Biochemist: The target is the small subunit of exodeoxyribonuclease 7 from Pseudomonadota.

Its sequence: MSENLANLSFEQALQELEALVRRLEEGRLPLEEAISAYERGVALRSHCHAKLQAAKLKVDQIVLKANGESSLKPFDSAG

The starting antibody Fv: VH: QITLKESGPTLVKPTQTLTLTCTFSGFSLSDTSIRISWIRQPPGKALEWLALISSRGNVYNNPSLKSRLTVTKDTSKNQVVLTMTNMDPVDTATYYCARATPLAPMPYWGQGTLVTVSS VL: DIQMTQSPSSLSTSVGDRVTITCRASQGIRGDVAWYQQKPGKAPKLLIYEAYILFSGVASRFSGSGSGTDFTFTISSLQPEDVATYFCQQDYNYPFTFGQGTKLEIK

Modelled complex:
């Protein structure tokens, strides 16, 4: 697990988030540790969302190049 | 950068009380996600987890040693202190402090300090 | 307490070889296993947590797998700098406990 979120790829952040969710669902963490894990999970979720938004912008640019200047359609990303 | 360093006596006599201080930088104990663990390793042997203190001051001790261990924190000094009573030659080991999280048990360790218990 | 039984206790092999170390827990611990590397005179270094997740900055030749009671740590192609002792650790329940270690050497 990396302390610095800025260094995590989307895949790394998602993997850590999934592990945190599993640990929380086990119900074995003391309350204060569960709160701490939840807070980290919220930050990871926000980081994943930011990465998805960045990827959507790049896909929209690719669609523009592939279809020429007159054919723009927003990429619909369910995030 | 995240660092931890153990300090205290390197030689104690049997029956004396050992006090070790973990001083750290690059993070603060005011952060609710922070846990500090104490671990020891006798020469050539396995690691033994001793205790953990949370940022809120809750302490979890190894039951085999719980009557001998006290762990406290001083958030303003970025320090955690381990006290271990009634030292015996079998307690000779390198003592480490480490930063822990709920998911990754000990990603950051101090360099360790060797404590020798002999008459 | 949950015992972690590690095997082999020592292993000698060649650069480029695949290395496999196993760890067995005395009860089910789901995936709550970490693997550490320790070189002489140094503190342990975390390699893998949650059985299979590589810690930040760890080389991709290291991997882990398993769940329940049986866990495996693998070095896909041994490098000279991988000479060390390797430990598994459970963080499923207090007290946290470690395996006895596997000393890895190069022939």
């Amino acid at each position: 697990m990396s302390e610095n979120l800025a260094n995590l790829s989307f895949e790394q952040a998602l993997q850590e988030l999934e592990a945190l969710v599993r640990r929380l669902e086990e119900g074995r963490l003391p309350l204060e540790e569960a709160i701490s894990a939840y807070e980290r999970g919220v930050a990871l979720r926000s980081h994943c969302h930011a990465k998805l938004q960045a990827a959507k912008l790049k896909v929209d640019q690719i669609v523009l190049k592939a279809n020429g200047e007159s054919s723009l359609k927003p990429f619909d990303s369910a995030g | 950068q995240i660092t931890l360093k153990e300090s205290g006596p390197t030689l104690v006599k049997p029956t004396q009380t050992l006090t070790l201080t973990c001083t750290f930088s690059g993070f603060s104990l005011s952060d609710t996600s922070i846990r500090i663990s104490w671990i020891r390793q006798p020469p050539g042997k396995a690691l033994e987890w001793l205790a953990l203190i949370s940022s809120r001051g809750n302490v979890y001790n190894n039951p085999s040693l719980k009557s001998r261990l006290t762990v406290t924190k001083d958030t303003s000094k970025n320090q955690v202190v381990l006290t271990m009573t009634n030292m015996d030659p079998v307690d000779t080991a390198t003592y480490y402090c480490a930063r822990a999280t709920p998911l990754a048990p000990m990603p950051y360790w101090g360099q360790g300090t060797l404590v020798t218990v002999s008459s | 307490d949950i015992q972690m039984t590690q095997s082999p206790s020592s292993l000698s092999t060649s650069v480029g070889d695949r290395v496999t170390i196993t760890c067995r827990a005395s009860q089910g611990i789901r995936g709550d296993v970490a693997w550490y590397q320790q070189k002489p005179g140094k503190a342990p270094k975390l390699l893998i947590y949650e059985a299979y997740i590589l810690f930040s900055g760890v080389a991709s030749r290291f991997s882990g797998s398993g769940s329940g009671t049986d866990f495996t740590f693998t070095i896909s192609s041994l490098q000279p700098e991988d000479v060390a002792t390797y430990f598994c650790q459970q963080d499923y329940n207090y007290p946290f406990t470690f395996g006895q270690g596997t000393k890895l050497e190069i022939k």

Where is the site?

Structural biologist: It covers two helical stretches, Q15 to E26 and E32 to R40, the loop between them, and the N-terminus. Target residues have no prefix; H: and L: mark the binder's heavy and light chains, numbered sequentially rather than by an antibody scheme. All structures and outcomes here are computed, not measured, and real binding may differ.

Biochemist: Would ordering H:S54R + L:Y49E give me a better binder?

Structural biologist: No, a worse one is predicted. H:S54 in CDR-H2 hydrogen-bonds to E32, while framework residue L:Y49 grazes E16. Arginine might crowd the first spot and glutamate repel the second, but the candidate cannot be placed reliably. The start remains our reference, meaning the best design so far.

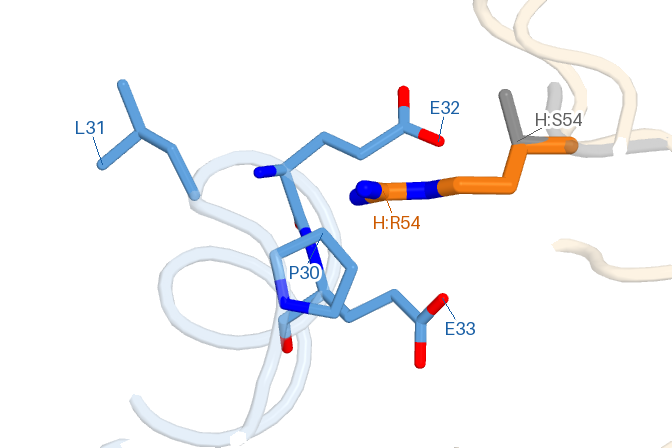
H:S54R overlaid on the earlier pose near E32 and E33, with the old side chain gray, the new one orange and target residues blue. Dashes in these pictures mark polar contacts in a single prediction; only those that persist from model to model count as bonds in the text.

Biochemist: What does H:T32R + H:L103I + L:E50D do to affinity?

Structural biologist: It reduces predicted affinity. In the reference, H:T32 hydrogen-bonds to E39, H:L103 lies against E16, A19 and L20, and L:E50 forms a salt bridge with R23. Altered branching or a shorter acid could spoil that fit, though no dependable pose shows it.

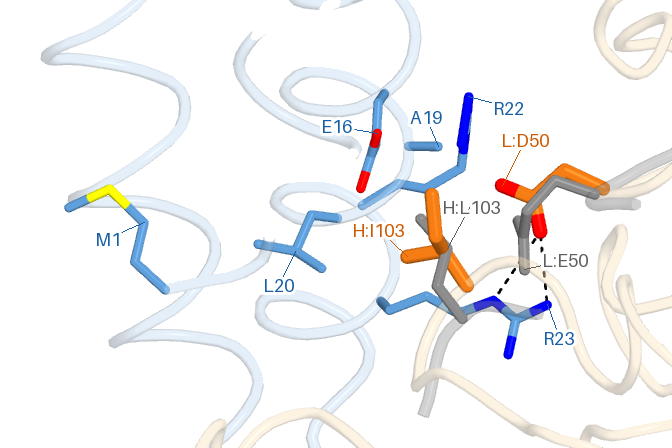
H:L103I + L:E50D near E16, A19, L20 and R23.

Biochemist: How does L:G31Y compare with the reference?

Structural biologist: It is predicted to outperform it, and becomes the new reference. The CDR-L1 glycine has no steady contact, whereas tyrosine rests against R22, plausibly because an aromatic ring suits arginine's flat end. H:L103 also gains packing against R23, while H:P102 loses its backbone hydrogen bond there.

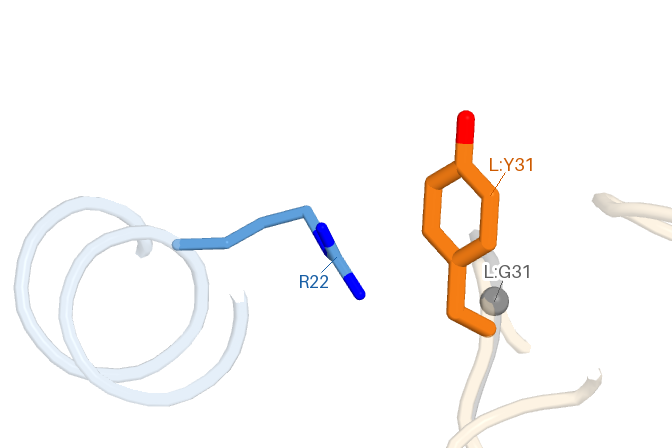
L:G31Y beside R22.

Biochemist: In what direction, if any, would H:P102L + L:E50D + L:Y92T move binding?

Structural biologist: Downward, by prediction. H:P102 only skims the helices, but L:E50 now bridges R22 and R23, and L:Y92 leans on R28. Shortening those two may sacrifice useful contacts; without a trustworthy pose, the cause stays open.

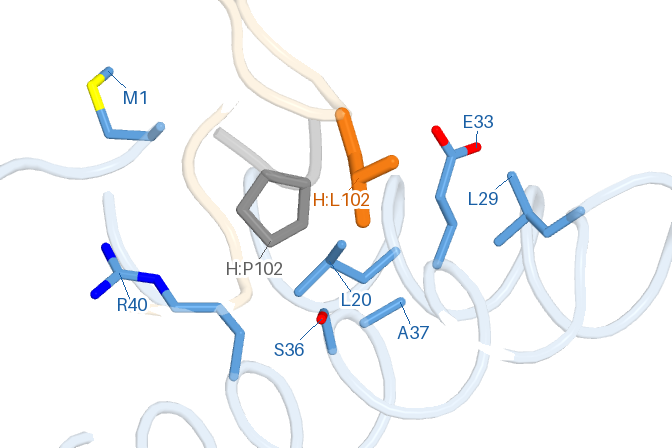
H:P102L near L20, S36 and A37.

Biochemist: Would H:S33G + H:P102V give me a better binder?

Structural biologist: Yes, a better one is expected, and both changes carry forward. In CDR-H1, glycine turns a faint touch on S36 into a backbone hydrogen bond. In CDR-H3, valine packs against L20, S36 and A37, which proline only brushes. H:S55 and H:R56 add hydrogen bonds to E32. This suggests closer seating, though neither change can take sole credit.

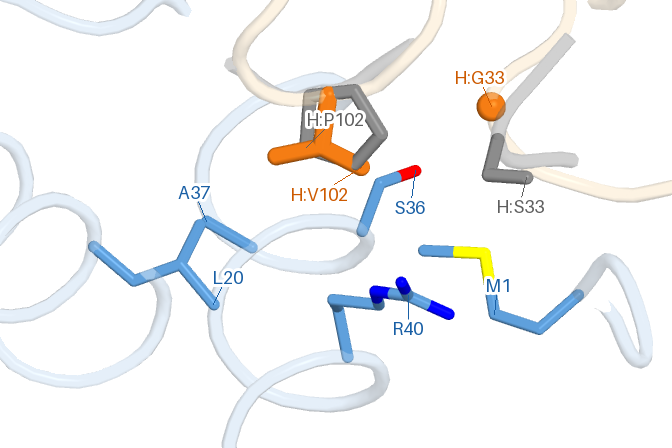
H:S33G + H:P102V near L20, S36 and A37.

Biochemist: What happens to affinity with H:L103E + L:E50R?

Structural biologist: It falls sharply in the prediction. No reliable pose emerges, but the old contacts suggest why: glutamate replaces a leucine lying against acidic E16 and nonpolar A19 and L20, and arginine replaces the acid paired with R22 and R23. Both invite repulsion.

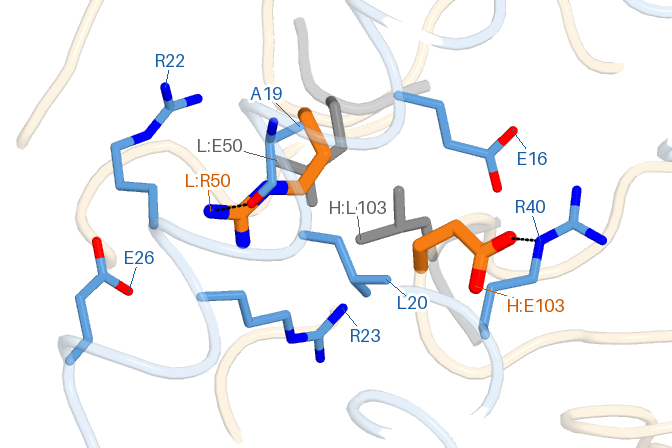
H:L103E + L:E50R near E16, L20, R22 and R23.

Biochemist: Evaluate H:T32S + H:A100G + L:Y92W against the reference.

Structural biologist: It is expected to do better, and takes over as reference. Tryptophan in CDR-L3 keeps the R28 contacts and trades a hydrogen bond to E26 for packing, perhaps through its broader ring. H:S32 gives up the E39 hydrogen bond, and neither residue at H:100 steadily touches the target. H:V102 shifts its contacts from L20 and S36 toward R23, L29 and E33, so the gain may be partly indirect.

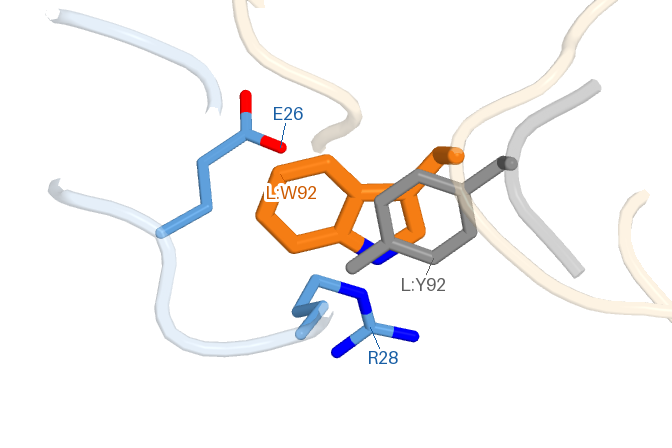
L:Y92W beside E26 and R28.

Biochemist: Which way, if any, does the reversal H:S32T move binding?

Structural biologist: Predicted binding stays about level, so serine remains. Threonine merely brushes S36 without recovering the E39 bond, suggesting this position contributes little to the preceding gain.

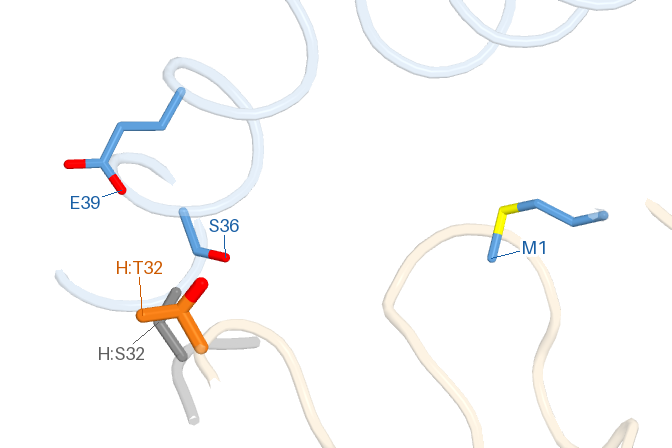
H:S32T near S36 and E39.

Biochemist: Would ordering H:S32Y + L:Y31A + L:Y52W get me a better binder?

Structural biologist: No, it is modelled as worse. Both light-chain tyrosines pack against R22, and L:Y52 in CDR-L2 also hydrogen-bonds to it; their replacements hardly reach it. The salt bridge from L:R30 to E26 disappears too, and H:Y32 adds no firm contact in return.

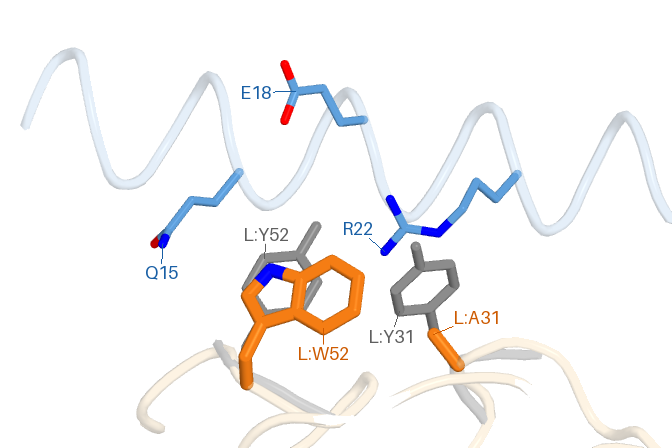
L:Y31A + L:Y52W near Q15 and R22.

Biochemist: What does H:Y108H + L:Y31E + L:Y52N do to affinity?

Structural biologist: It lowers computed affinity. L:E31 keeps the R22 packing and adds a salt bridge, but L:N52 loses contact, H:H108 drops a faint touch on E3, and L:R30 again loses its bridge to E26. One new charge pair apparently cannot cover those losses.

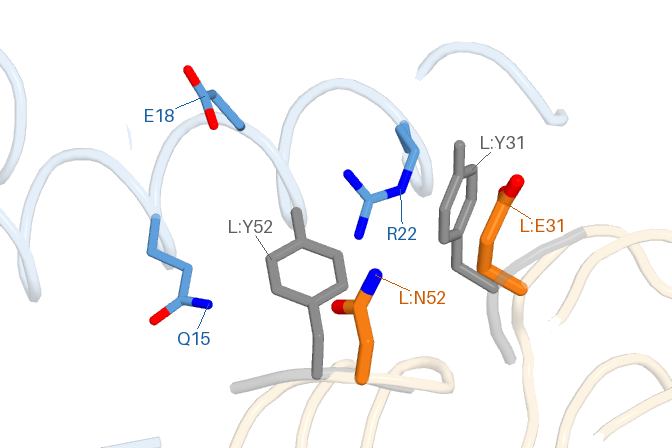
L:Y31E + L:Y52N near Q15 and R22.

Biochemist: How does H:G33I fare against the reference?

Structural biologist: It is predicted to underperform. Isoleucine adds packing against S36 and R40, yet H:R56 loses its backbone hydrogen bond to E32. Bulk here may disturb the seating of neighbouring CDR-H2.

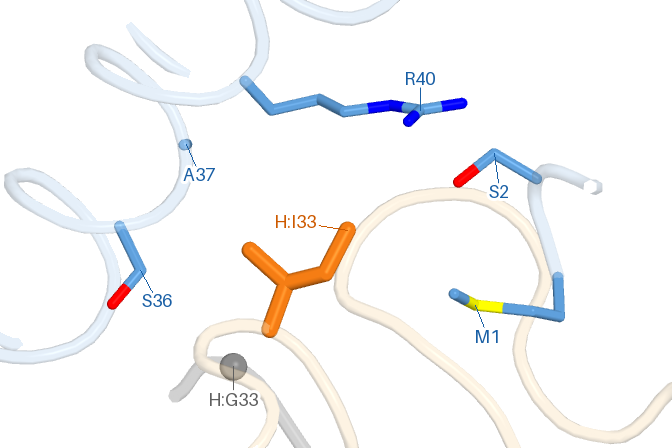
H:G33I near S36 and R40.

Biochemist: In what direction, if any, would H:R99I + H:A104K + L:D32S move binding?

Structural biologist: Upward, by prediction, and all three carry forward. In CDR-H3, H:I99 gives up arginine's salt bridge to E3 and packs against M1. H:K104 bridges E3 and E16 where alanine has no steady contact, although it approaches positive R40. L:S32 holds R23 by a hydrogen bond instead of a salt bridge, possibly relieving repulsion from E26. Their contributions cannot be separated.

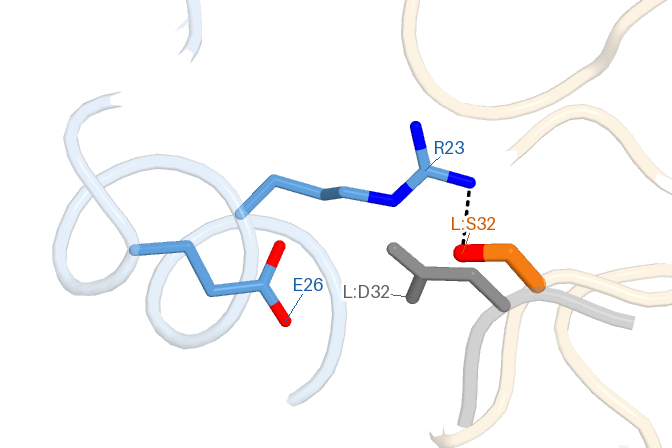
L:D32S beside R23 and E26.

Biochemist: Would H:G33L give me a better binder than I have now?

Structural biologist: No, a worse one is expected. Leucine replaces glycine's backbone bond to S36 with packing against S36 and R40, and H:S55 loses its backbone bond to E32. As with isoleucine, extra bulk seems to cost a contact nearby.

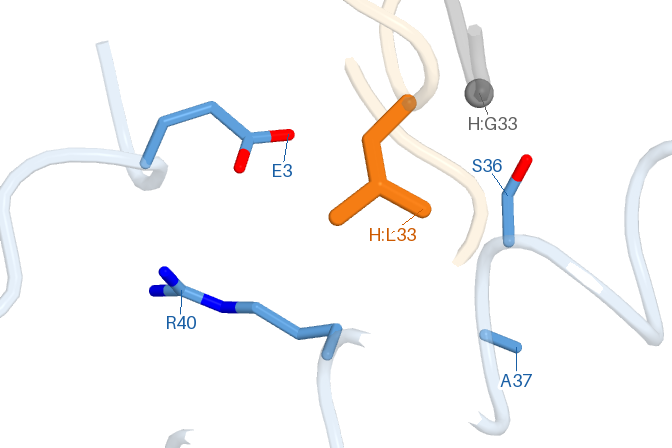
H:G33L near S36 and R40.

Biochemist: How does H:G33K + L:Y31K + L:E50Y affect affinity?

Structural biologist: It greatly reduces modelled affinity. H:K33 puts positive charge near R40, and L:K31 lets go of R22. L:Y50 packs against A19 and R22 and hydrogen-bonds to E26, but forfeits the salt bridges to R22 and R23. Backbone bonds to E32 and R28 also vanish. Poorer charge matching is a plausible cause.

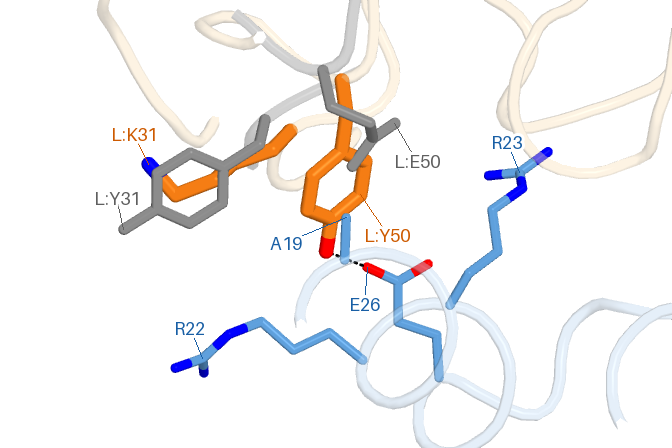
L:Y31K + L:E50Y near A19, R22, R23 and E26.

Biochemist: Evaluate H:V102P + L:Y31K + L:S32H against the reference.

Structural biologist: It is predicted roughly to match the reference, which stays. Proline keeps valine's contacts except the R23 packing, lysine scarcely reaches R22, and heavy-chain hydrogen bonds to S36 and E32 are lost. Histidine packs against R23 and hydrogen-bonds to both R23 and E26, so gains and losses may cancel.

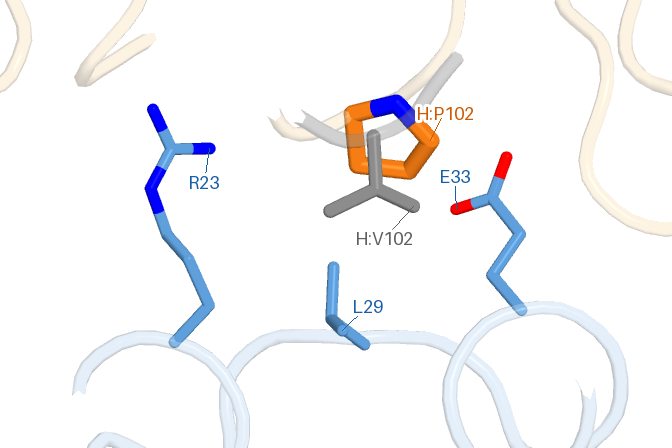
H:V102P near R23, L29 and E33.

Biochemist: Which design is best overall?

Structural biologist: The one carrying H:T32S + H:S33G + H:R99I + H:A100G + H:P102V + H:A104K + L:G31Y + L:D32S + L:Y92W. It is predicted to be far better than the start, with moderate confidence in its interface.

Its sequence: VH: QITLKESGPTLVKPTQTLTLTCTFSGFSLSDSGIRISWIRQPPGKALEWLALISSRGNVYNNPSLKSRLTVTKDTSKNQVVLTMTNMDPVDTATYYCAIGTVLKPMPYWGQGTLVTVSS VL: DIQMTQSPSSLSTSVGDRVTITCRASQGIRYSVAWYQQKPGKAPKLLIYEAYILFSGVASRFSGSGSGTDFTFTISSLQPEDVATYFCQQDWNYPFTFGQGTKLEIK

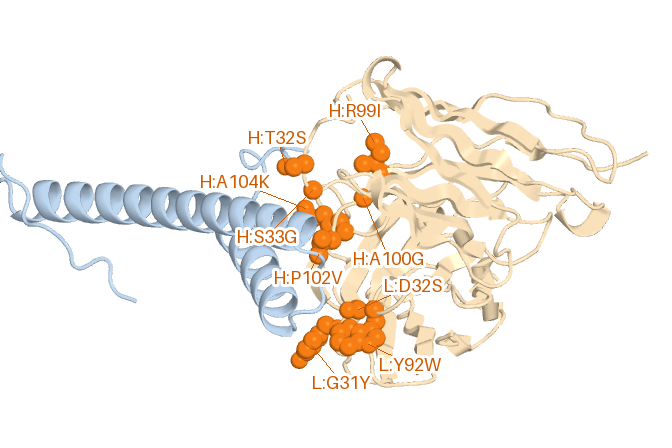
The final complex, with the target pale blue, the binder pale orange and side chains that differ from the start as orange spheres.

Biochemist: What does this target want from a binder?

Structural biologist: The predictions favor an acid at L:50 for R22 and R23, tyrosines at L:31 and L:52 around R22, and a neutral hydrogen-bonding residue at L:32. They favor a broad aromatic at L:92 against E26 and R28, nonpolar packing at H:99, H:102 and H:103, and lysine at H:104 for E3 and E16. Most of these preferences are inferred from combined changes.

The best design also keeps H:R35 paired with E33, L:R30 with E26, L:D91 with R23, and CDR-H2 hydrogen-bonded to E32. The predictions argue against replacing glycine at H:33 with something bulky, stripping both tyrosines from R22, or giving up the glutamate at L:50.